Scientist: The target is a nuclear transport factor 2 family protein from a Gammaproteobacteria bacterium.

Target sequence: MTTVEERNMERVKIWESTWNDDVMRMVDECYAEDCEATDMLRDRTYHGREELRLIEKQMMAEDATRRLKVVNMIASGNTVVVETHSFRKGGEVRSKSCVVLVFNEEGLIVSDHSYGGDPTGIAANDPRTEN

Starting binder: MDDAEKAEELAEEYKEELLGSDDPLEDMEDLVEYIEEELEENEIDKSQKSYFKSRSKNYLKRLAKAEDEDEREEVIENFALQLEFFFYLILKRR

Colleague: All structures and binding effects here are model predictions, not experimental measurements.

Scientist: What does E84I/R93Y do? On the binder's fourth helix, Glu84 touches target Leu54 and forms a salt bridge with Lys57, while Arg93 has no steady partner.

Colleague: The mutant is predicted to be tolerated, with no clear gain, so the starting design remains the current lead. Ile84 only grazes Leu54, but Tyr93 hydrogen-bonds to target Glu51 and binder Glu8 takes over the Lys57 bridge, which may compensate.

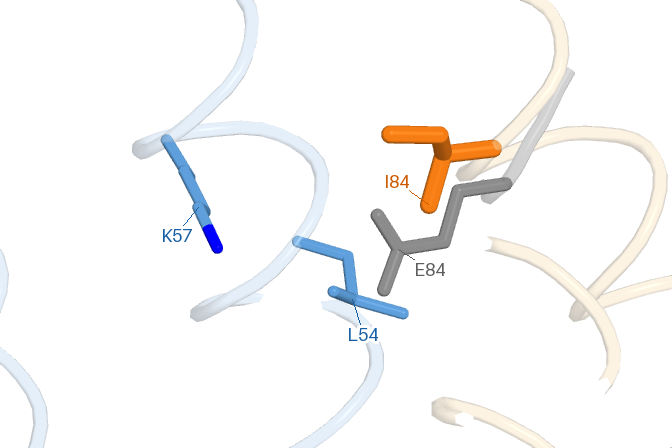
E84I beside target Leu54 and Lys57, with the old side chain gray, the new one orange and target residues blue. Throughout, dashed lines are the polar contacts of just the one model drawn; the text counts only contacts that most of the models share.

Scientist: And Y51H/Y59L/E84Q/R93N? On the binder's third helix, Tyr51 rests against target Arg44 and Ile55, and Tyr59 hydrogen-bonds to Gln58 and Glu62.

Colleague: Predicted binding is weaker. His51 keeps its neighbors and Asn93 stays unpaired, but Leu59 loses the target and neutral Gln84 gives up the salt bridge. Those lost polar links are plausible causes.

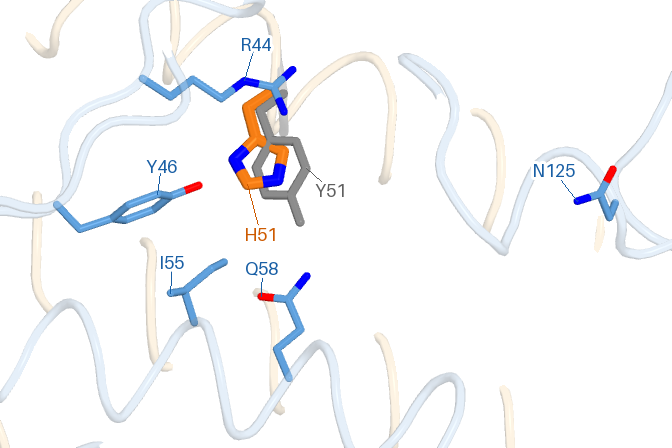
Y51H with target Arg44, Tyr46, Ile55, Gln58 and Asn125.

Scientist: What about Y51S/L81V, where binder Leu81 lies against target Lys57 and Gln58?

Colleague: It scores below the current lead. Val81 adds contact with target Ala61, but little Ser51 no longer reaches Ile55, and binder Arg62 and Asn78 lose target Glu62. Removing the ring probably leaves a greasy surface uncovered.

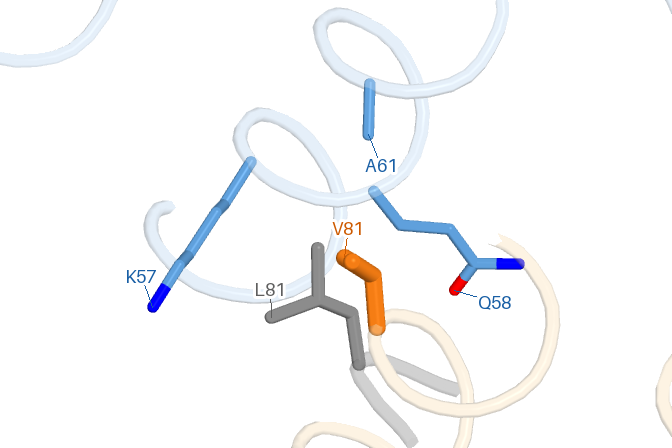
L81V with target Lys57, Gln58 and Ala61.

Scientist: Next is S50E/Y51F/N58M/F85L. Binder Ser50 and Asn58 have no steady contacts, while Phe85 covers target Tyr46, Glu51, Leu54 and Ile55.

Colleague: Predicted affinity rises, and this becomes the current lead. Phe51 retains target Arg44 and Ile55, so the hydroxyl seems dispensable. Leu85 settles against Leu54, and binder Ser47 gains a hydrogen bond to the backbone of target Arg42. The new Glu50 and Met58 only brush the target. No single edit can take the credit.

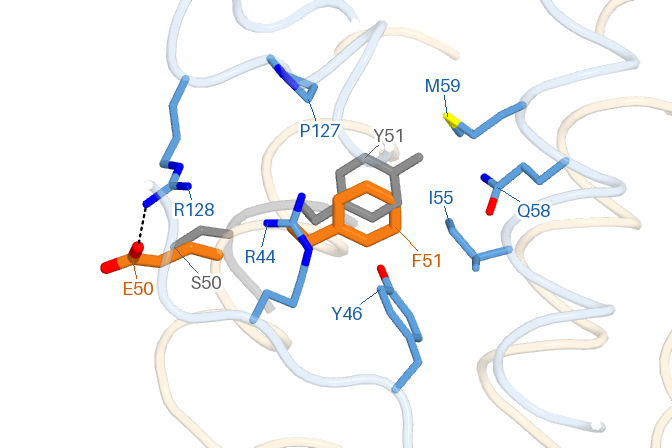
Y51F/S50E near target Arg44, Ile55 and Arg128.

Scientist: How does Q48M/M58N fare? Binder Gln48 touches target Arg44 and Tyr46, and Met58 skims Glu62, Pro127 and Glu130.

Colleague: Predicted binding is about unchanged, so neither edit is kept. Met48 has the same partners and Asn58 has none, which suggests that Met58 contributes little.

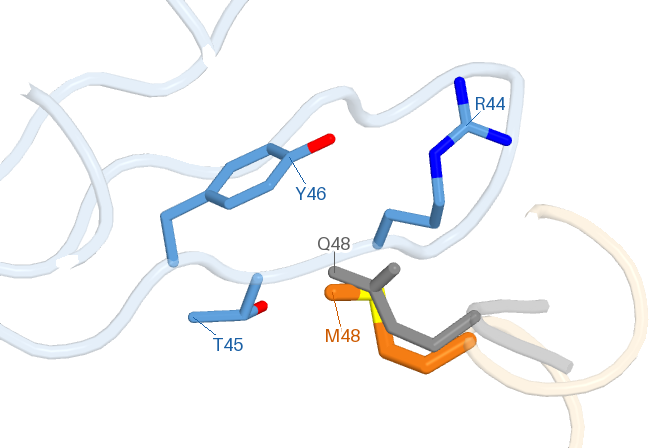
Q48M with target Arg44, Thr45 and Tyr46.

Scientist: Consider F51V/Y59A, replacing the binder's ring on target Arg44 and Ile55 and its ring on Gln58 and Glu62.

Colleague: That is expected to reduce affinity sharply. Val51 reaches only Arg44, and Ala59 reaches nothing. Both side chains are probably too short, and alanine cannot replace the tyrosine's hydrogen bonds.

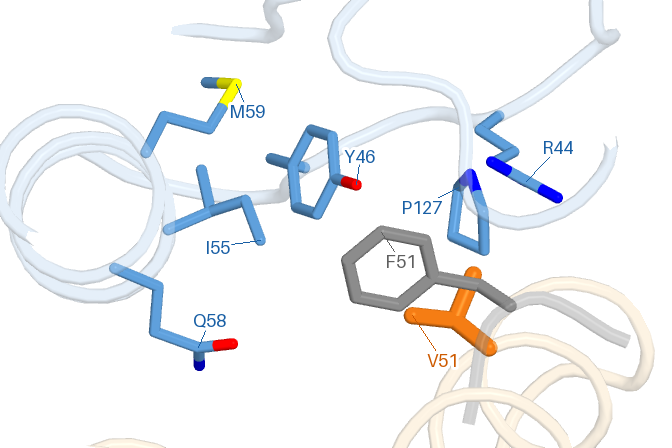
F51V near target Arg44, Ile55 and Gln58.

Scientist: And N78Q/L81A? Binder Asn78 just grazes target Ala61 and Glu62, while Leu81 meets Lys57 and Gln58.

Colleague: The pair is predicted to be advantageous and joins the current lead. The longer Gln78 lies against Ala61 and Glu62 and hydrogen-bonds to the Ala61 backbone. Ala81 keeps Gln58, which now also touches binder Phe51 and hydrogen-bonds to Gln82. Less bulk at 81 may let the helices sit closer, although binder Arg62 loses its salt bridge.

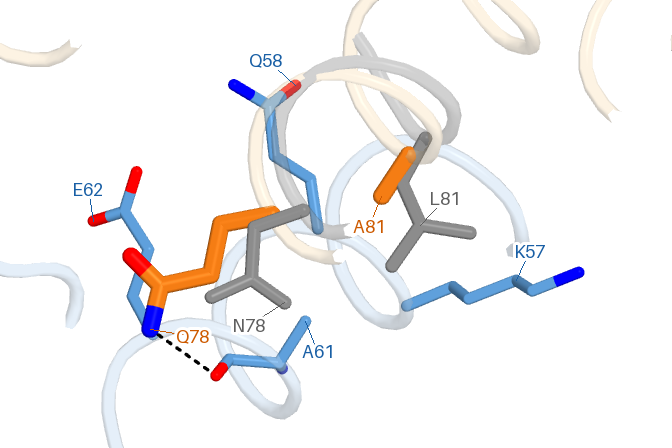
L81A/N78Q with target Lys57, Gln58, Ala61 and Glu62.

Scientist: What happens with S54G/E84A? Binder Ser54 has no steady partner, and Glu84 still meets target Leu54 and Lys57.

Colleague: Predicted affinity falls. Ala84 hardly reaches Leu54, and binder Phe51 and Tyr59 lose links to target Gln58. Binder Glu8 again picks up Lys57. Since isoleucine at 84 appears tolerated, the cost may come from alanine's small size or from glycine loosening the third helix.

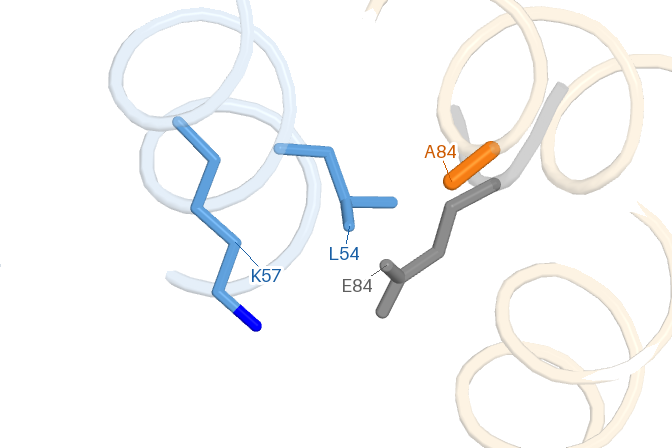
E84A with target Leu54 and Lys57.

Scientist: Take S47D/R62Y/E84M/L85M. Binder Ser47 touches target Arg42 and Arg44, Arg62 is now unpaired, and Leu85 sits on Leu54 and Ile55.

Colleague: It scores far below the current lead, and the binder shifts position. Tyr62 reaches target Ile122 and Thr129, Met84 touches Lys57, and Met85 spreads onto Tyr46 and Glu51. But Asp47 lands near target Asp43, and repulsion between these acids may outweigh the additions.

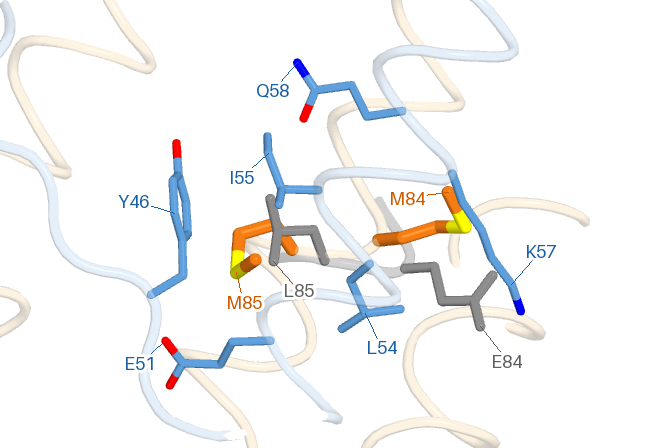
L85M/E84M near target Tyr46, Leu54, Ile55 and Lys57.

Scientist: How about Q48E/M58Y/Q78M/L85I? The binder's Gln48 and Met58 make glancing contacts, Gln78 bonds to target Ala61, and Leu85 covers Leu54 and Ile55.

Colleague: Predicted binding is much weaker. Glu48 gains a salt bridge with target Arg44, Tyr58 meets Asn125 and Pro127, and Ile85 adds Gln58. However, Met78 cannot make the glutamine's hydrogen bond, and binder Ser47 comes away from the target. Those losses may matter, as may isoleucine's branching in a helix.

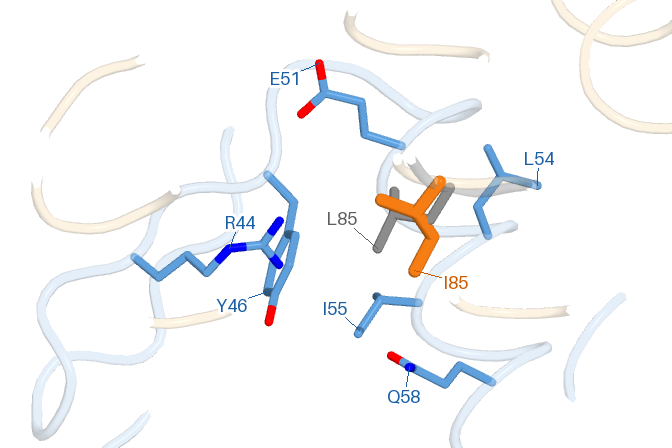
L85I near target Leu54, Ile55 and Gln58.

Scientist: And S54T/R55A? Binder Ser54 is free, while Arg55 forms a salt bridge with target Glu62.

Colleague: This mutant is expected to reduce affinity. Thr54 finds target Ala123, but Ala55 touches nothing and binder Tyr59 loses its bond to Gln58. Binder Arg62 pairs with Glu62 instead, apparently an incomplete substitute.

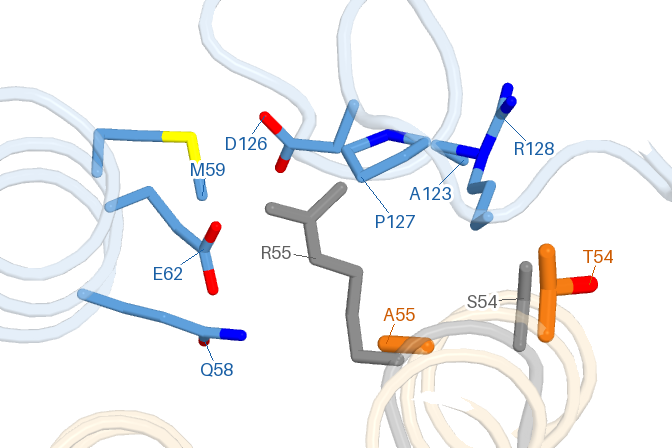
R55A/S54T near target Glu62 and Ala123.

Scientist: What of A4S/Q48N/R55A/Y88P? Binder Ala4 grazes target Glu50, and Tyr88 lies across Glu50, Glu51 and Leu54.

Colleague: Predicted affinity falls steeply, and no reliable binding arrangement emerges, so new contacts cannot be read. Proline probably disrupts the fourth helix, on top of removing the ring, and Ala55 cannot form a salt bridge.

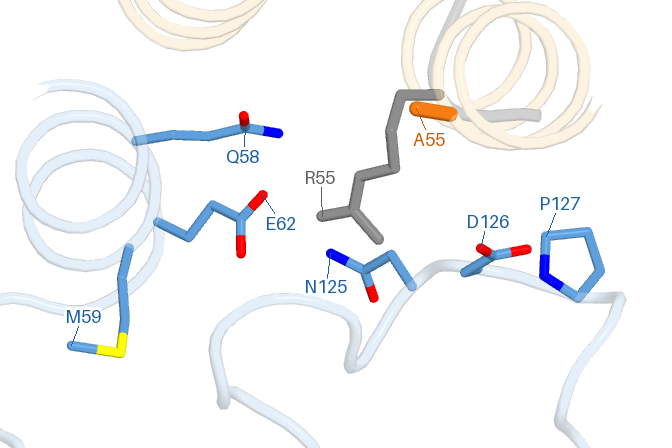
R55A near target Gln58, Met59 and Glu62.

Scientist: Then Q78A/A81V/E84F/Y88D, along the binder face that runs from target Ala61 past Gln58 and Lys57 to Glu50?

Colleague: It is predicted to be severely damaging, with the binder's placement uncertain. Asp88 would put a negative charge beside target Glu50 and Glu51, and Ala78 would forfeit a hydrogen bond. Both are plausible reasons, though neither is isolated.

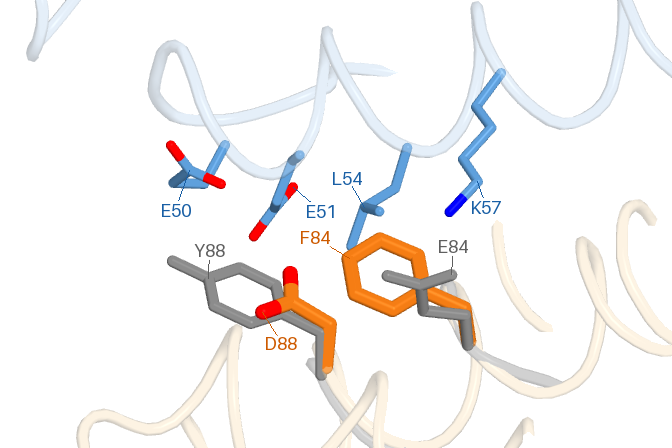
Y88D/E84F overlaid on the current lead's position, with target Glu50, Glu51, Leu54 and Lys57.

Scientist: What does R62L/Q78M/Q82L/E84L give? Binder Arg62 is unpaired, while Gln78, Gln82 and Glu84 make polar links to target Ala61, Gln58 and Lys57.

Colleague: The mutant scores below the current lead. Leu62 and Met78 reach target Ile122, Leu84 keeps Leu54, and Leu82 only skims Gln58. Extra greasy contact apparently does not repay the lost hydrogen bonds and salt bridge.

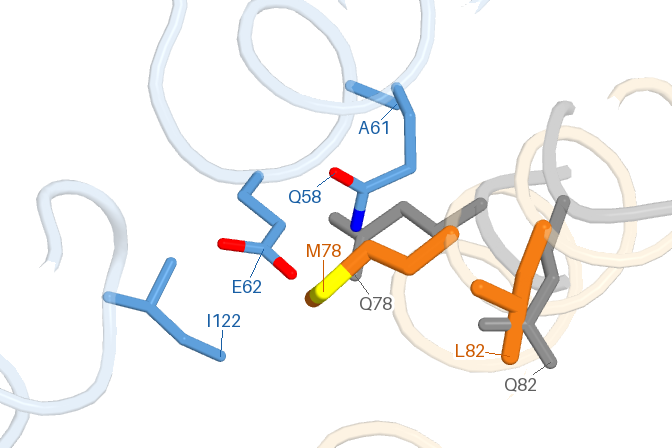
Q78M/Q82L with target Gln58, Ala61, Glu62 and Ile122.

Scientist: And S47W/F51D/Y88D/L89R? The binder's Ser47 and Phe51 both touch target Arg44, and its Tyr88 and Leu89 both touch Glu51.

Colleague: Predicted binding is far weaker, and the complex cannot be modelled with confidence. Swapping both rings for aspartate likely strips cover from target Ile55 and Leu54, and tryptophan may crowd the serine's site.

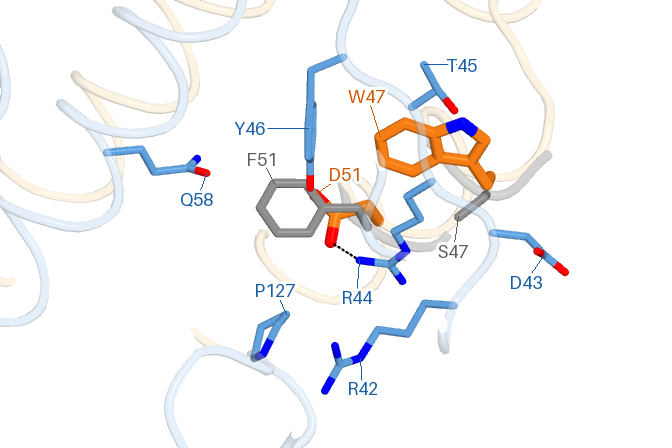
F51D/S47W near target Arg42, Asp43, Arg44 and Gln58.

Scientist: How about S47A/L85D/Y88D/K92N? Besides the contacts of Ser47, Leu85 and Tyr88, this involves binder Lys92, which bonds to the backbone of target His47 and pairs with Glu51.

Colleague: It is expected to reduce affinity greatly, and no dependable complex appears. Adding acids while removing lysine probably turns attraction to target Glu51 into repulsion.

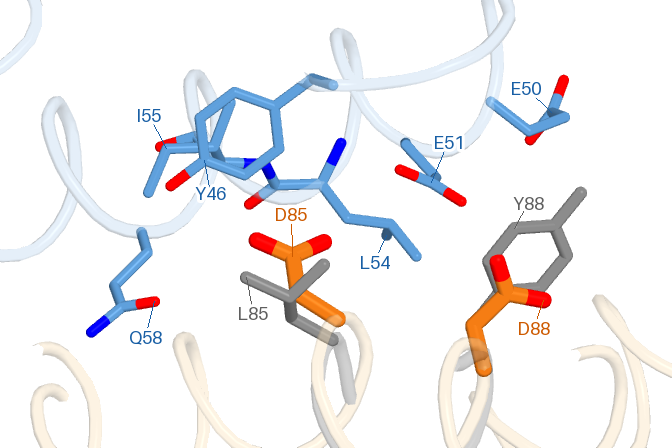
L85D/Y88D overlaid on the current lead's position, near target Glu50, Glu51, Leu54 and Ile55.

Scientist: What about S47D/S54Q/A81L/Y88H? Binder Ser47 bonds to target Arg42, Ser54 is free, Ala81 touches Gln58, and Tyr88 spans Glu50, Glu51 and Leu54.

Colleague: Predicted affinity falls a long way. Asp47 again meets target Asp43, Gln54 brushes Ala124 and Asn125, and His88 misses Glu50. Leu81 regains Lys57, but binder Phe51 and Gln82 lose packing against Gln58. Repulsion at 47 and bulk at 81 may both contribute.

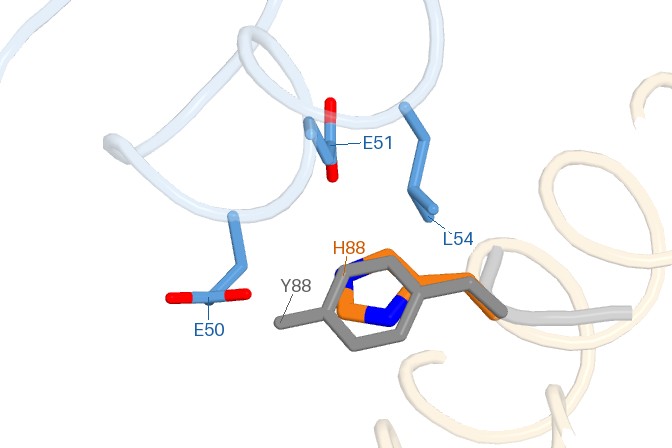
Y88H with target Glu50, Glu51 and Leu54.

Scientist: And Q48Y/F51Y/L85E/L89Y? Binder Gln48 and Phe51 border target Arg44, Leu85 covers Leu54 and Ile55, and Leu89 touches Glu51.

Colleague: This is predicted to be highly damaging, leaving no trustworthy placement. The starting design accommodates Tyr51, so a likelier cause is Glu85, which would bury a charge against hydrophobic side chains.

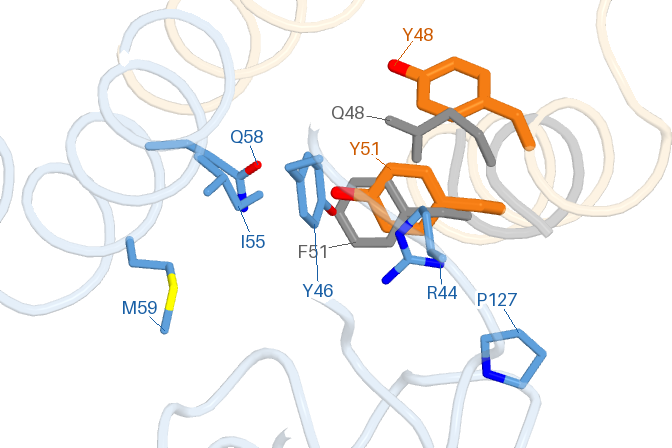
F51Y/Q48Y near target Arg44, Tyr46 and Ile55.

Scientist: Which design comes out best overall?

Colleague: The one carrying S50E/Y51F/N58M/N78Q/L81A/F85L, which scores above the start and has a confidently predicted interface.

Final binder: MDDAEKAEELAEEYKEELLGSDDPLEDMEDLVEYIEEELEENEIDKSQKEFFKSRSKMYLKRLAKAEDEDEREEVIEQFAAQLELFFYLILKRR

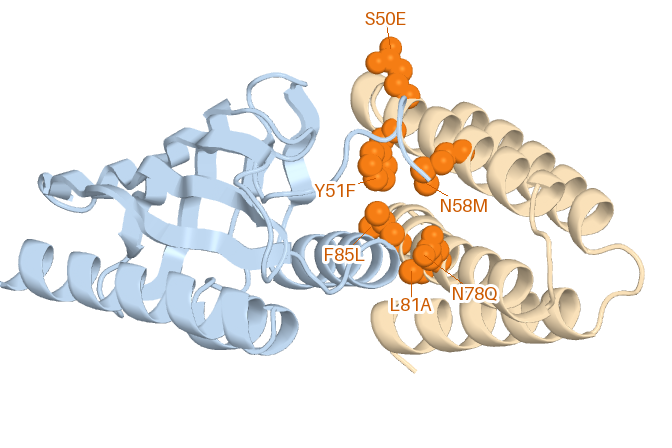
The whole final complex, with the target pale blue, the binder pale orange and side chains that differ from the start as orange spheres.

Scientist: So what does this target want from a binder?

Colleague: The predictions favor a hydrophobic center with polar links around it. The binder's Phe51, Leu85 and Tyr88 cover target Leu54 and Ile55, with Leu89 beside Glu51. Small Ala81 sits next to target Gln58, which hydrogen-bonds to binder Tyr59 and Gln82. Binder Gln78 and Ser47 bond to the target backbone at Ala61 and Arg42. Complementary charges pair binder Arg55 with target Glu62, Lys92 with Glu51 and, more replaceably, Glu84 with Lys57.

Most edits come in groups, so individual roles are inferred. Still, the predictions argue against acids at binder positions 47, 85 and 88, proline in the fourth helix, shrinking the rings at 51, 59 and 88, and trading the hydrogen bonds at 78 and 82 for greasy contact.